Side-chain replacements in a nanobody designed against a DUF2007 domain-containing protein

Target, a DUF2007 domain-containing protein from Arachidicoccus soli: MKDMNNWKIVFNSSIPFEINFVKNYLASEGIETLLQNELTSQIFGNLAVNAKLLVKEEDLEQATKILIEKGYIKN

Starting nanobody: QVQLVESGGGSVQAGGSLRLSCAASGTTSSKYNMGWFRQAPGKEREGVAALFVRAGDIYYADSVKGRFTVSLDNAKNTVYLQMNSLKPEDTALYYCAAWSSPSIDGGYNPRKMYWGQGTQVTVSA

Here is the predicted structure of the unmutated complex.
Amino acid sequence: MKDMNNWKIVFNSSIPFEINFVKNYLASEGIETLLQNELTSQIFGNLAVNAKLLVKEEDLEQATKILIEKGYIKN
Amino acid sequence: QVQLVESGGGSVQAGGSLRLSCAASGTTSSKYNMGWFRQAPGKEREGVAALFVRAGDIYYADSVKGRFTVSLDNAKNTVYLQMNSLKPEDTALYYCAAWSSPSIDGGYNPRKMYWGQGTQVTVSA
């Protein structure tokens, strides 16, 4: 059984295809993710949804490092 | 303070080609992801093609793969959408958009999307 209490944000977006790119990249590096606030509203010009991609706390440092190196997030 | 101006829309027969341009202005436009979205009457706005400038990834919607090519001219701060083999179902108002990557220092707050005014593409049978 997975311990779900220690999940940390590593990425966010209101654009579904952007979330998918980051999720797939982390999966290719062996990092499990959860998507929080995956609402289906597509409101362009109005930021109604901020979907968050979460990783386990033990993966946070590695996930953050590889996302910065890849160019998906900034420090 | 990013401003986006689209051009290149128009009417064309099925099978034809058009090239859309989106000129970006502002002091940080080269740091943005940029792309094209479209909205046809009665449909939701959908992503068409996008460039993740720092990551180097390129997105295409399945409906346009192999027919559309997105590209960036960094010297002109201009993103292009080359549309070949156009179909009537490509008829839509096409929007250019720009958005930044999330920042750790910014606490992953929602990011602003910048939008152009749109350019109409009409493809007749």
């Amino acid at each position: 059984m997975k311990d779900m209490n220690n999940w940390k944000i590593v990425f966010n977006s209101s654009i579904p295809f952007e979330i998918n790119f980051v999720k797939n990249y982390l999966a290719s590096e062996g990092i499990e993710t959860l998507l929080q606030n995956e609402l289906t509203s597509q409101i362009f010009g109005n930021l109604a949804v901020n979907a968050k991609l979460l990783v386990k706390e033990e993966d946070l440092e590695q996930a953050t490092k590889i996302l910065i190196e890849k160019g998906y997030i900034k420090n | 303070q990013v401003q986006l101006v689209e051009s290149g829309g128009g009417s064309v027969q099925a099978g034809g080609s058009l090239r859309l341009s989106c000129a970006a202005s502002g002091t940080t436009s080269s740091k943005y992801n940029m792309g094209w979205f479209r909205q046809a009457p009665g449909k939701e706005r959908e992503g068409v093609a996008a460039l993740f400038v720092r990551a180097g990834d390129i997105y295409y919607a399945d409906s346009v793969k192999g027919r559309f090519t997105v590209s960036l001219d960094n010297a002109k701060n201009t993103v292009y959408l080359q549309m070949n083999s156009l179909k009537p179902e490509d008829t839509a108002l096409y929007y250019c958009a720009a958005w930044s990557s999330p920042s750790i220092d910014g606490g992953y707050n929602p990011r602003k999307m910048y939008w152009g005014q749109g350019t109409q593409v009409t493809v007749s049978a």

Residues are numbered sequentially along each chain, not by an antibody scheme. Every structure and binding outcome described here is computed rather than measured.

The site includes a target helix bearing Phe17, Glu18 and Phe21, which the binder meets with Phe52 and Tyr59 of its CDR2 loop, Trp99 of its CDR3 loop and framework Phe37. CDR3 also reaches the target strand from Ile9 to Ser13 and the tail around Ile73 and Lys74, while its Arg111 forms a salt bridge with target Glu18. Each mutant is made from the working design, initially the starting nanobody, and compared with it. Replacements are carried forward only when predicted binding improves.

Here S101V with I104V raises predicted binding. Binder Ser101 only grazes the target's tail, whereas Val101 rests against Ile73 and Lys74, plausibly a better match for their hydrocarbon surfaces. Binder Val104 gives up target Ile73 and Asn75 but keeps Thr64, Ile68 and the backbone hydrogen bond with Lys74. The two effects cannot be separated, and both replacements enter the working design.

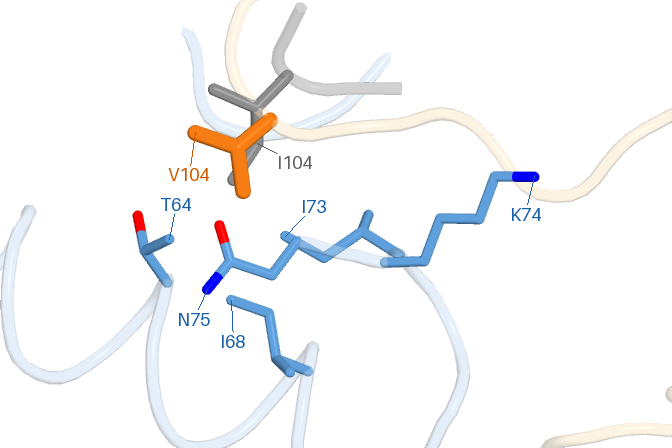
I104V is shown with the old side chain in gray, the new one in orange, and target Thr64, Ile68, Ile73, Lys74 and Asn75 in blue. Here and below, any dashes link polar atoms that lie close in one sampled model; the text counts only contacts that most of the models share.

If R54Y and Y59W are engineered into this binder, the target is expected to find it a looser partner. Binder Arg54 lies against target Gly71, which Tyr54 only brushes. Binder Trp59 meets target Phe17 and Phe21 as tyrosine does, so the larger ring finds no new partner. Binder Val101 also loses target Lys74.

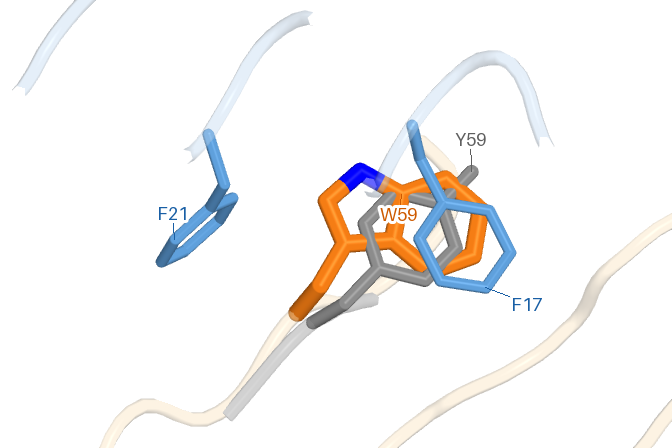
Y59W is shown beside target Phe17 and Phe21.

The V104G, P110V and R111K mutant's engagement with the target is predicted to fade. Binder Gly104 keeps the backbone bond to target Lys74 but has no side chain to cover Thr64 and Ile68, and binder Val110 lacks proline's contact with target Asn50. Binder Lys111 preserves the salt bridge to target Glu18 but not arginine's hydrogen bond to the Asn12 backbone.

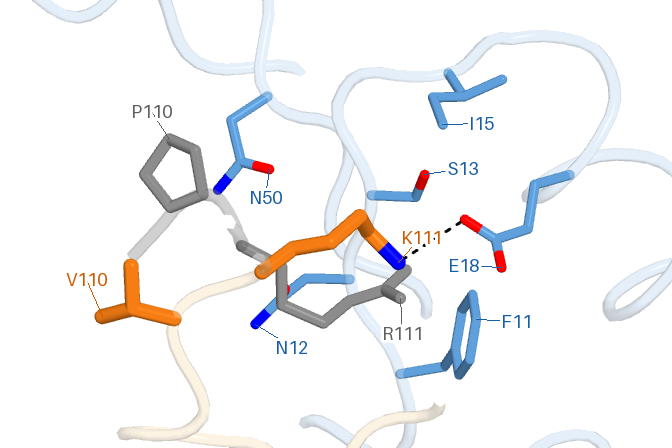
R111K and P110V are shown with target Asn12, Ser13, Glu18 and Asn50.

With Y59L and Y108I, the modelled binder grips the target far worse. Binder Leu59 reaches target Phe21 but not Phe17, which also loses the binder's Phe37 and Phe52 while gaining its Ala61. Binder Ile108 retains target Ile9 but loses Lys52 and the backbone hydrogen bonds to Asn12 and Asn50. Either disturbed patch could contribute.

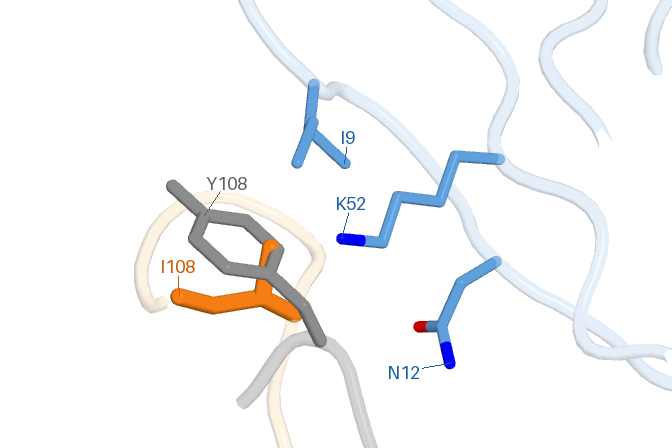
Y108I is shown with target Ile9, Asn12 and Lys52.

S103N with V104L appears inconsequential for predicted binding. Binder Asn103 touches target Lys74 as serine does, and binder Leu104 trades target Ile68 for Asn75 while keeping Thr64 and the backbone bond to Lys74. The working design stays as it is.

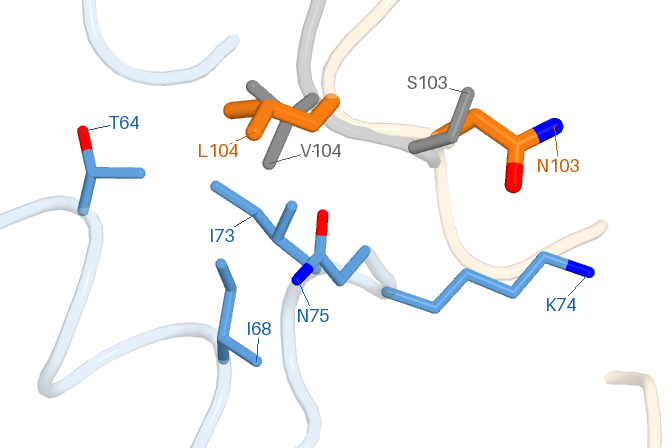
V104L and S103N are shown with target Thr64, Ile68, Lys74 and Asn75.

Here the combination of R54G, Y59V and N109Q lowers computed binding. Binder Gly54 scarcely reaches target Gly71, while binder Gln109 keeps the backbone bond to target Asn12. Target Phe17 again loses binder residue 59, Phe37 and Phe52, suggesting that a ring at position 59 helps hold this aromatic cluster together.

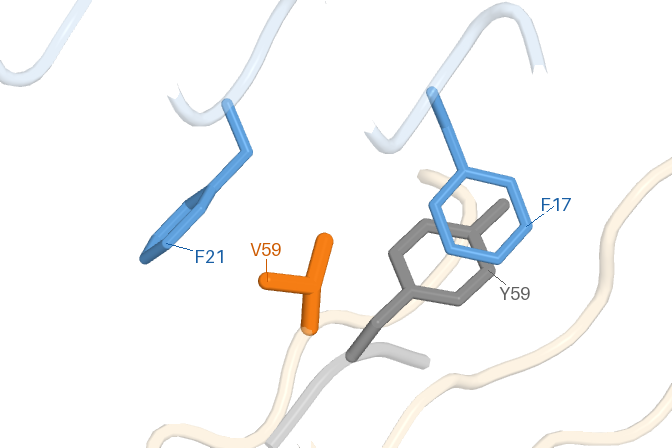
Y59V is shown beside target Phe17 and Phe21.

If D57L, V101Y and Y108M are introduced, the target is predicted to find the binder a far looser partner. Binder Asp57 forms a salt bridge with target Lys70 and a hydrogen bond with Tyr72, and leucine can supply neither. Binder Tyr101 loses target Ile73. Binder Met108, like isoleucine, keeps target Ile9 without the Lys52 contact or the backbone bonds to Asn12 and Asn50.

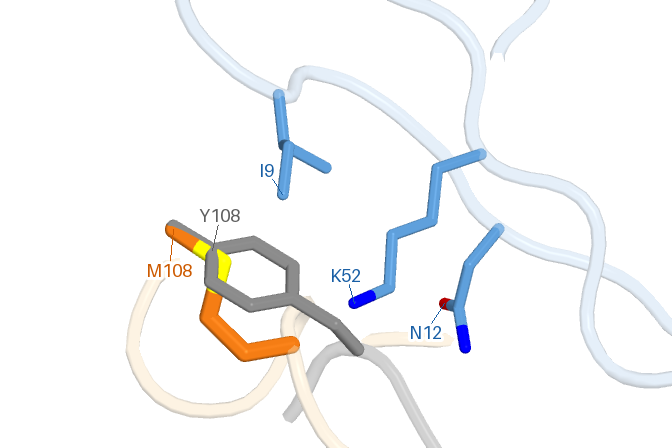
Y108M is shown with target Ile9, Asn12 and Lys52.

The F52G and I58D mutant's predicted engagement fades sharply. It cannot be placed reliably on the target, so its contacts are unknown. In the working design, binder Phe52 lies against target Phe17, Glu18 and Phe21, whereas binder Ile58 is peripheral. Removing the ring is a plausible cause, although the new charge may also matter.

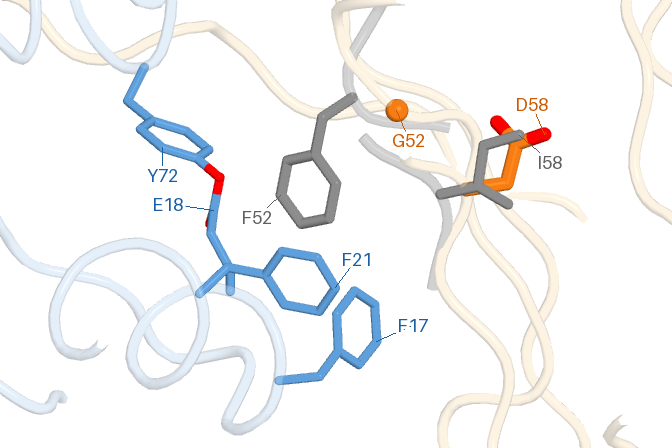
F52G and I58D are laid onto the earlier design's pose, beside target Phe17, Glu18, Phe21 and Tyr72.

With S103T, G107V and Y108G, this binder is predicted to grip the target better. Binder Gly107 hardly meets the target, but Val107 settles against its hydrophobic Ile9, Val10, Phe11 and Ile73. Binder Gly108 gives up tyrosine's packing yet keeps the backbone bond to target Asn12, and binder Thr103 stays on target Lys74. The new nonpolar contact may outweigh the losses, though no replacement is tested alone. All three join the working design.

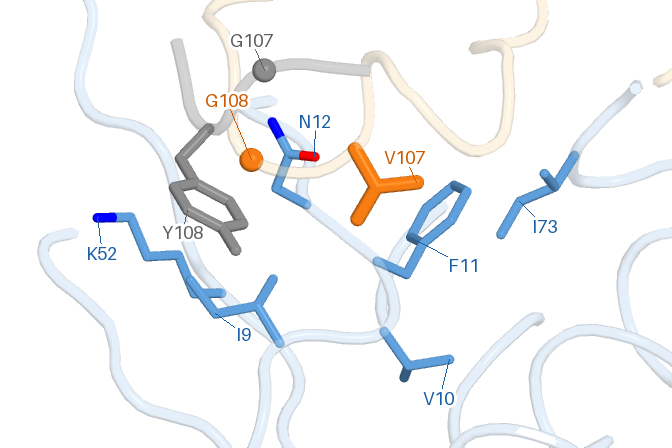
Y108G and G107V are shown with target Ile9, Val10, Phe11, Asn12, Lys52 and Ile73.

Y59F with R111Y appears detrimental to modelled binding. Binder Phe59 still meets target Phe17 and Phe21. Binder Tyr111 offers target Glu18 a neutral hydrogen bond in place of the salt bridge and loses the bond to the Asn12 backbone, which may be the greater cost. Binder Val104 and Val107 also leave target Ile73.

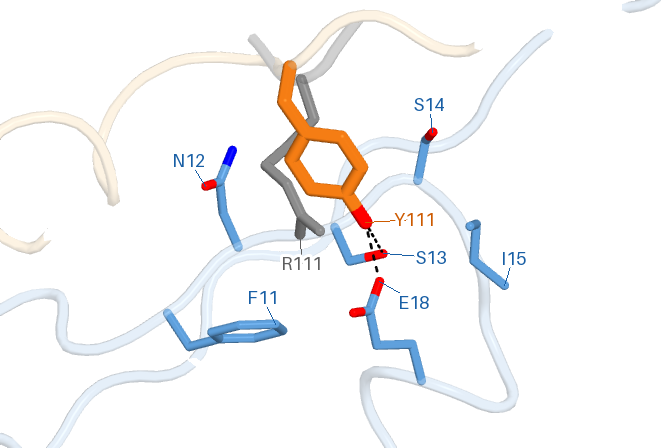
R111Y is shown with target Asn12, Ser13 and Glu18.

Here R111S with M113E lowers predicted binding. The short binder Ser111 makes neither of arginine's links to target Glu18 and Asn12. Binder Glu113 exchanges methionine's packing against target Ile15 for a hydrogen bond to Ser14. The backbone of binder Gly108 also releases target Asn12.

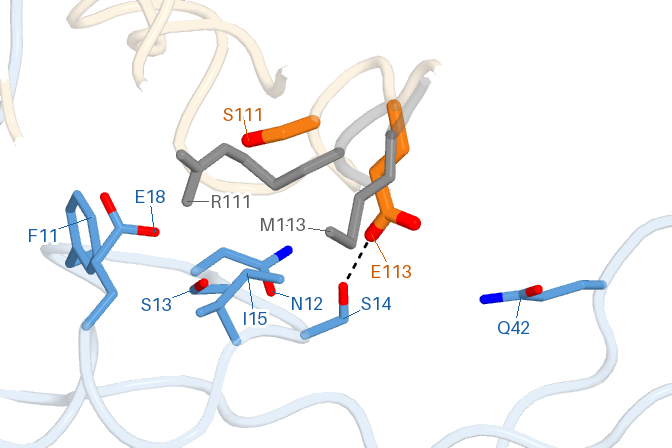
R111S and M113E are shown with target Asn12, Ser14, Ile15 and Glu18.

If A50V, W99S and P102K are built in, the target is expected to find the binder a much looser partner. No dependable bound arrangement emerges, leaving only the old contacts as a guide. Binder Ala50 sits against target Phe17, where valine might be crowded. Binder Trp99 covers target Ile15 and Phe17 and hydrogen-bonds to Glu18, a span serine is unlikely to match. Binder Pro102 touches target Phe11 and pairs with the Lys74 backbone, perhaps also stiffening the loop.

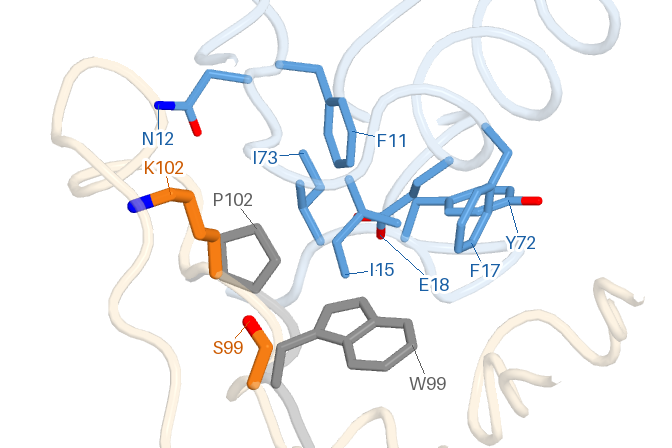
P102K and W99S are shown with target Phe11, Ile15, Phe17 and Glu18.

The D105E and M113E mutant's computed engagement remains about steady. Neither acid at binder position 105 makes a lasting contact, and binder Glu113 again swaps target Ile15 for Ser14. This tolerance points to R111S as the likelier liability when it accompanies M113E. Neither replacement is kept.

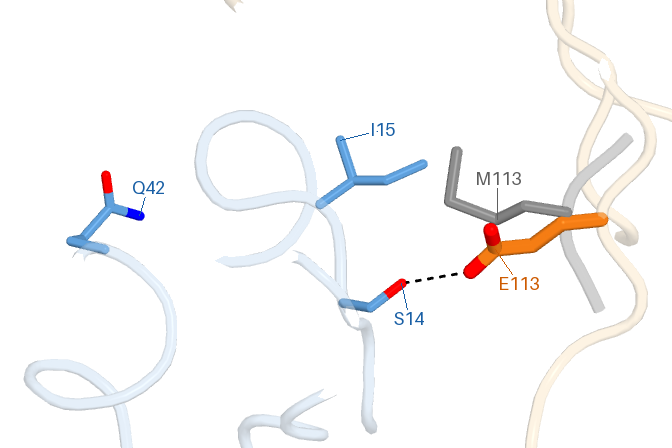
M113E is shown with target Ser14, Ile15 and Gln42.

With V101P, T103S and V104I, the modelled binder grips the target about the same. Binder Pro101 retains target Ile73, and binder Ser103 retains target Lys74. Binder Ile104 loses target Ile68 and Ile73 but keeps Thr64 and the backbone bond to Lys74, which may be sufficient. The working design is unchanged.

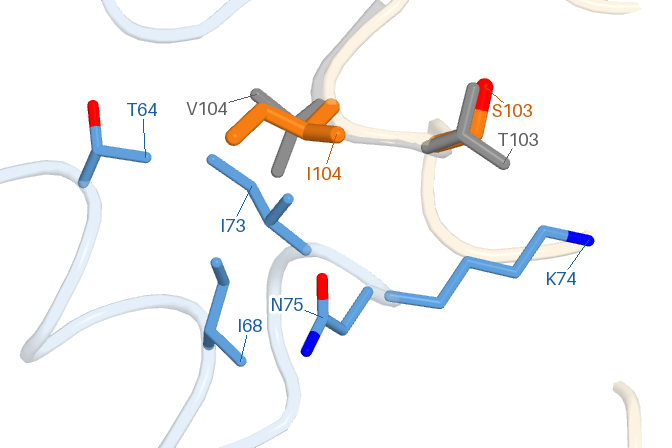
V104I and T103S are shown with target Thr64, Ile68, Ile73 and Lys74.

Together, A55W, D57Y and V107Y appear highly detrimental to predicted binding. Binder Trp55 reaches target Phe21 and Val22 but lacks alanine's backbone bond to Lys70. Binder Tyr57 loses the polar links to target Lys70 and Tyr72, and binder Tyr59 leaves target Phe21, suggesting crowding in CDR2. Binder Tyr107 keeps valine's partners and adds hydrogen bonds to target Val10 and Asn12, while binder Gly108 loses its bond to the latter.

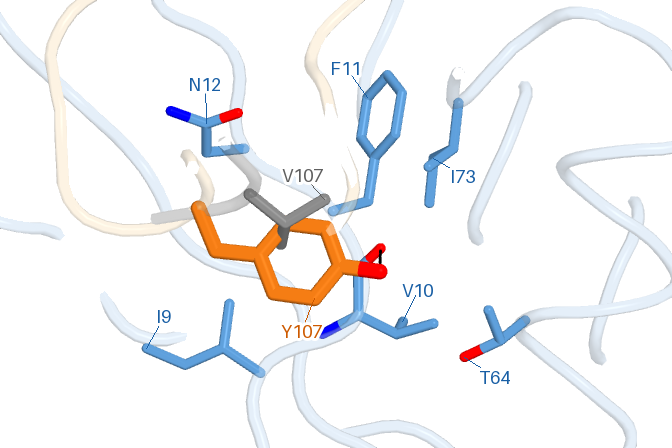
V107Y is shown with target Ile9, Val10, Phe11, Asn12 and Ile73.

Here D57E, Y59G and R111K together greatly lower computed binding. Binder Glu57 and Lys111 keep their salt bridges but lose the hydrogen bonds to target Tyr72 and Asn12, respectively. Binder Gly59 leaves target Phe17 and Phe21 almost untouched, and Phe17 also loses the binder's Phe37 and Trp99. Conserved charges seemingly cannot offset these losses.

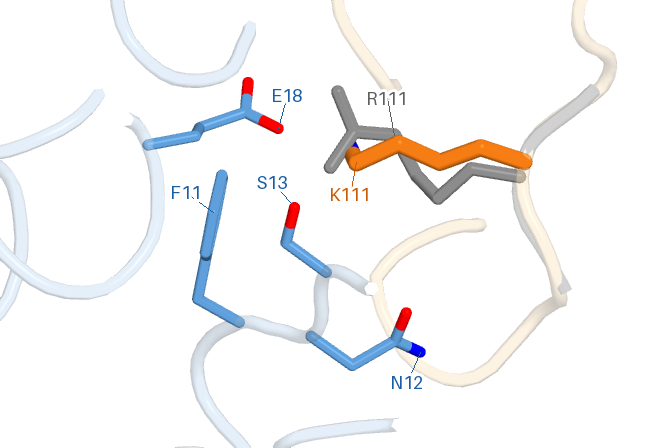
R111K is shown with target Phe11, Asn12, Ser13 and Glu18.

If A55Q and R111M are engineered in, the target is predicted to find this binder a looser partner. Binder Met111 lies along target Ser13, Ser14 and Ile15 but cannot reproduce arginine's bonds to Glu18 and Asn12. Target Lys70 loses both the backbone bond from binder residue 55 and the salt bridge from binder Asp57, so polar links disappear in both loops.

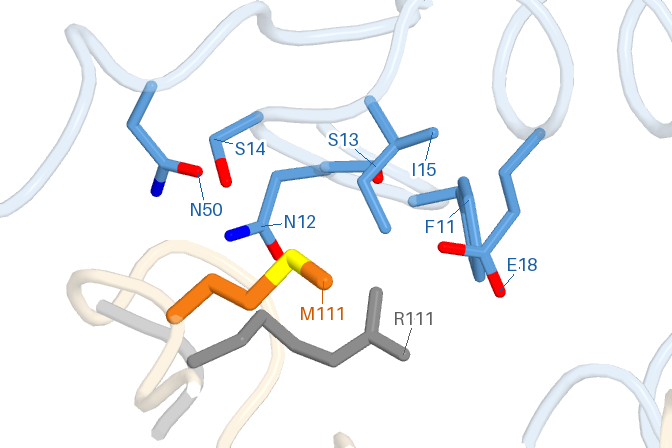
R111M is shown with target Asn12, Ser13, Ser14, Ile15 and Glu18.

The D57Q, I58L and V101F mutant's engagement is expected to fade. Binder Gln57 keeps target Phe21 without the polar links to Lys70 and Tyr72, and binder Leu58 remains peripheral. Binder Phe101 loses target Ile73, as tyrosine does, suggesting that a large ring fits poorly there.

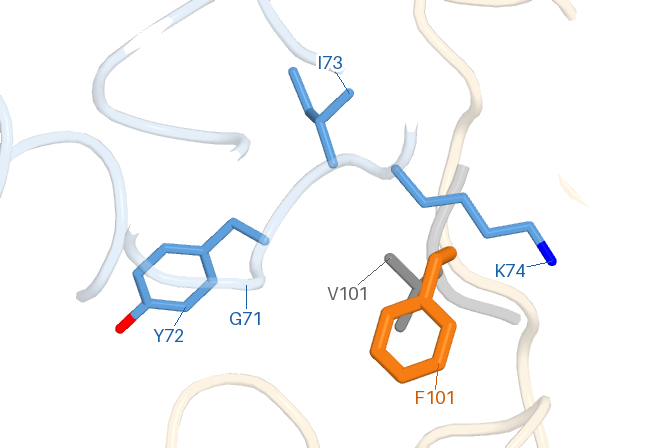
V101F is shown with target Gly71, Tyr72, Ile73 and Lys74.

With D57Q, T103Q and V104I, this binder is predicted to grip the target about the same. Binder Gln57 sheds the same polar links, while binder Gln103 and Ile104 both hold target Lys74. Binder Val107 trades target Ile9 and Phe11 for a backbone bond with Asn12. Losing binder Asp57 thus seems tolerable, which casts suspicion on V101F in the preceding mutant, although compensation here is possible. These replacements are not kept.

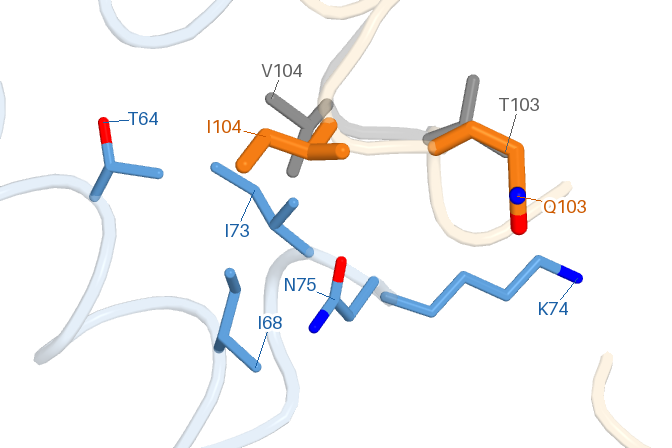
V104I and T103Q are shown with target Thr64, Ile68, Lys74 and Asn75.

The best design overall carries S101V, S103T, I104V, G107V and Y108G. It is predicted to bind far better than the starting nanobody, with a confidently modelled interface.

Final sequence: QVQLVESGGGSVQAGGSLRLSCAASGTTSSKYNMGWFRQAPGKEREGVAALFVRAGDIYYADSVKGRFTVSLDNAKNTVYLQMNSLKPEDTALYYCAAWSVPTVDGVGNPRKMYWGQGTQVTVSA

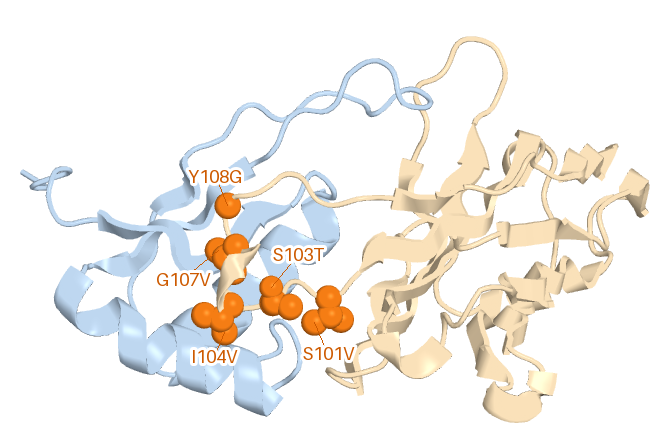
The final complex is shown with the target in pale blue, the binder in pale orange and the side chains that differ from the start as orange spheres.

The predictions favor a binder that surrounds target Phe17 and Phe21 with aromatic rings, here binder Phe52, Tyr59 and Trp99, supported by Phe37. They also favor arginine at binder position 111, the only residue tried there that both pairs with the charge of target Glu18 and bonds to the Asn12 backbone. Along the target's strand and tail they prefer compact nonpolar side chains, with valine at binder positions 101, 104 and 107, and intact backbone hydrogen bonds to target Asn12 and Lys74. Glycine suffices at binder position 108 alongside Val107, and binder Ala55 suits the approach to target Lys70. Binder positions 103, 105 and 113 seem permissive, as is 104 among branched aliphatic residues, and 57 can accept glutamine in one setting.

The predictions disfavor stripping rings from the binder's aromatic cluster, replacing its Arg111, enlarging its Ala55 or placing an aromatic residue at its position 101. Because every mutant combines replacements, each of these preferences is an inference from grouped changes.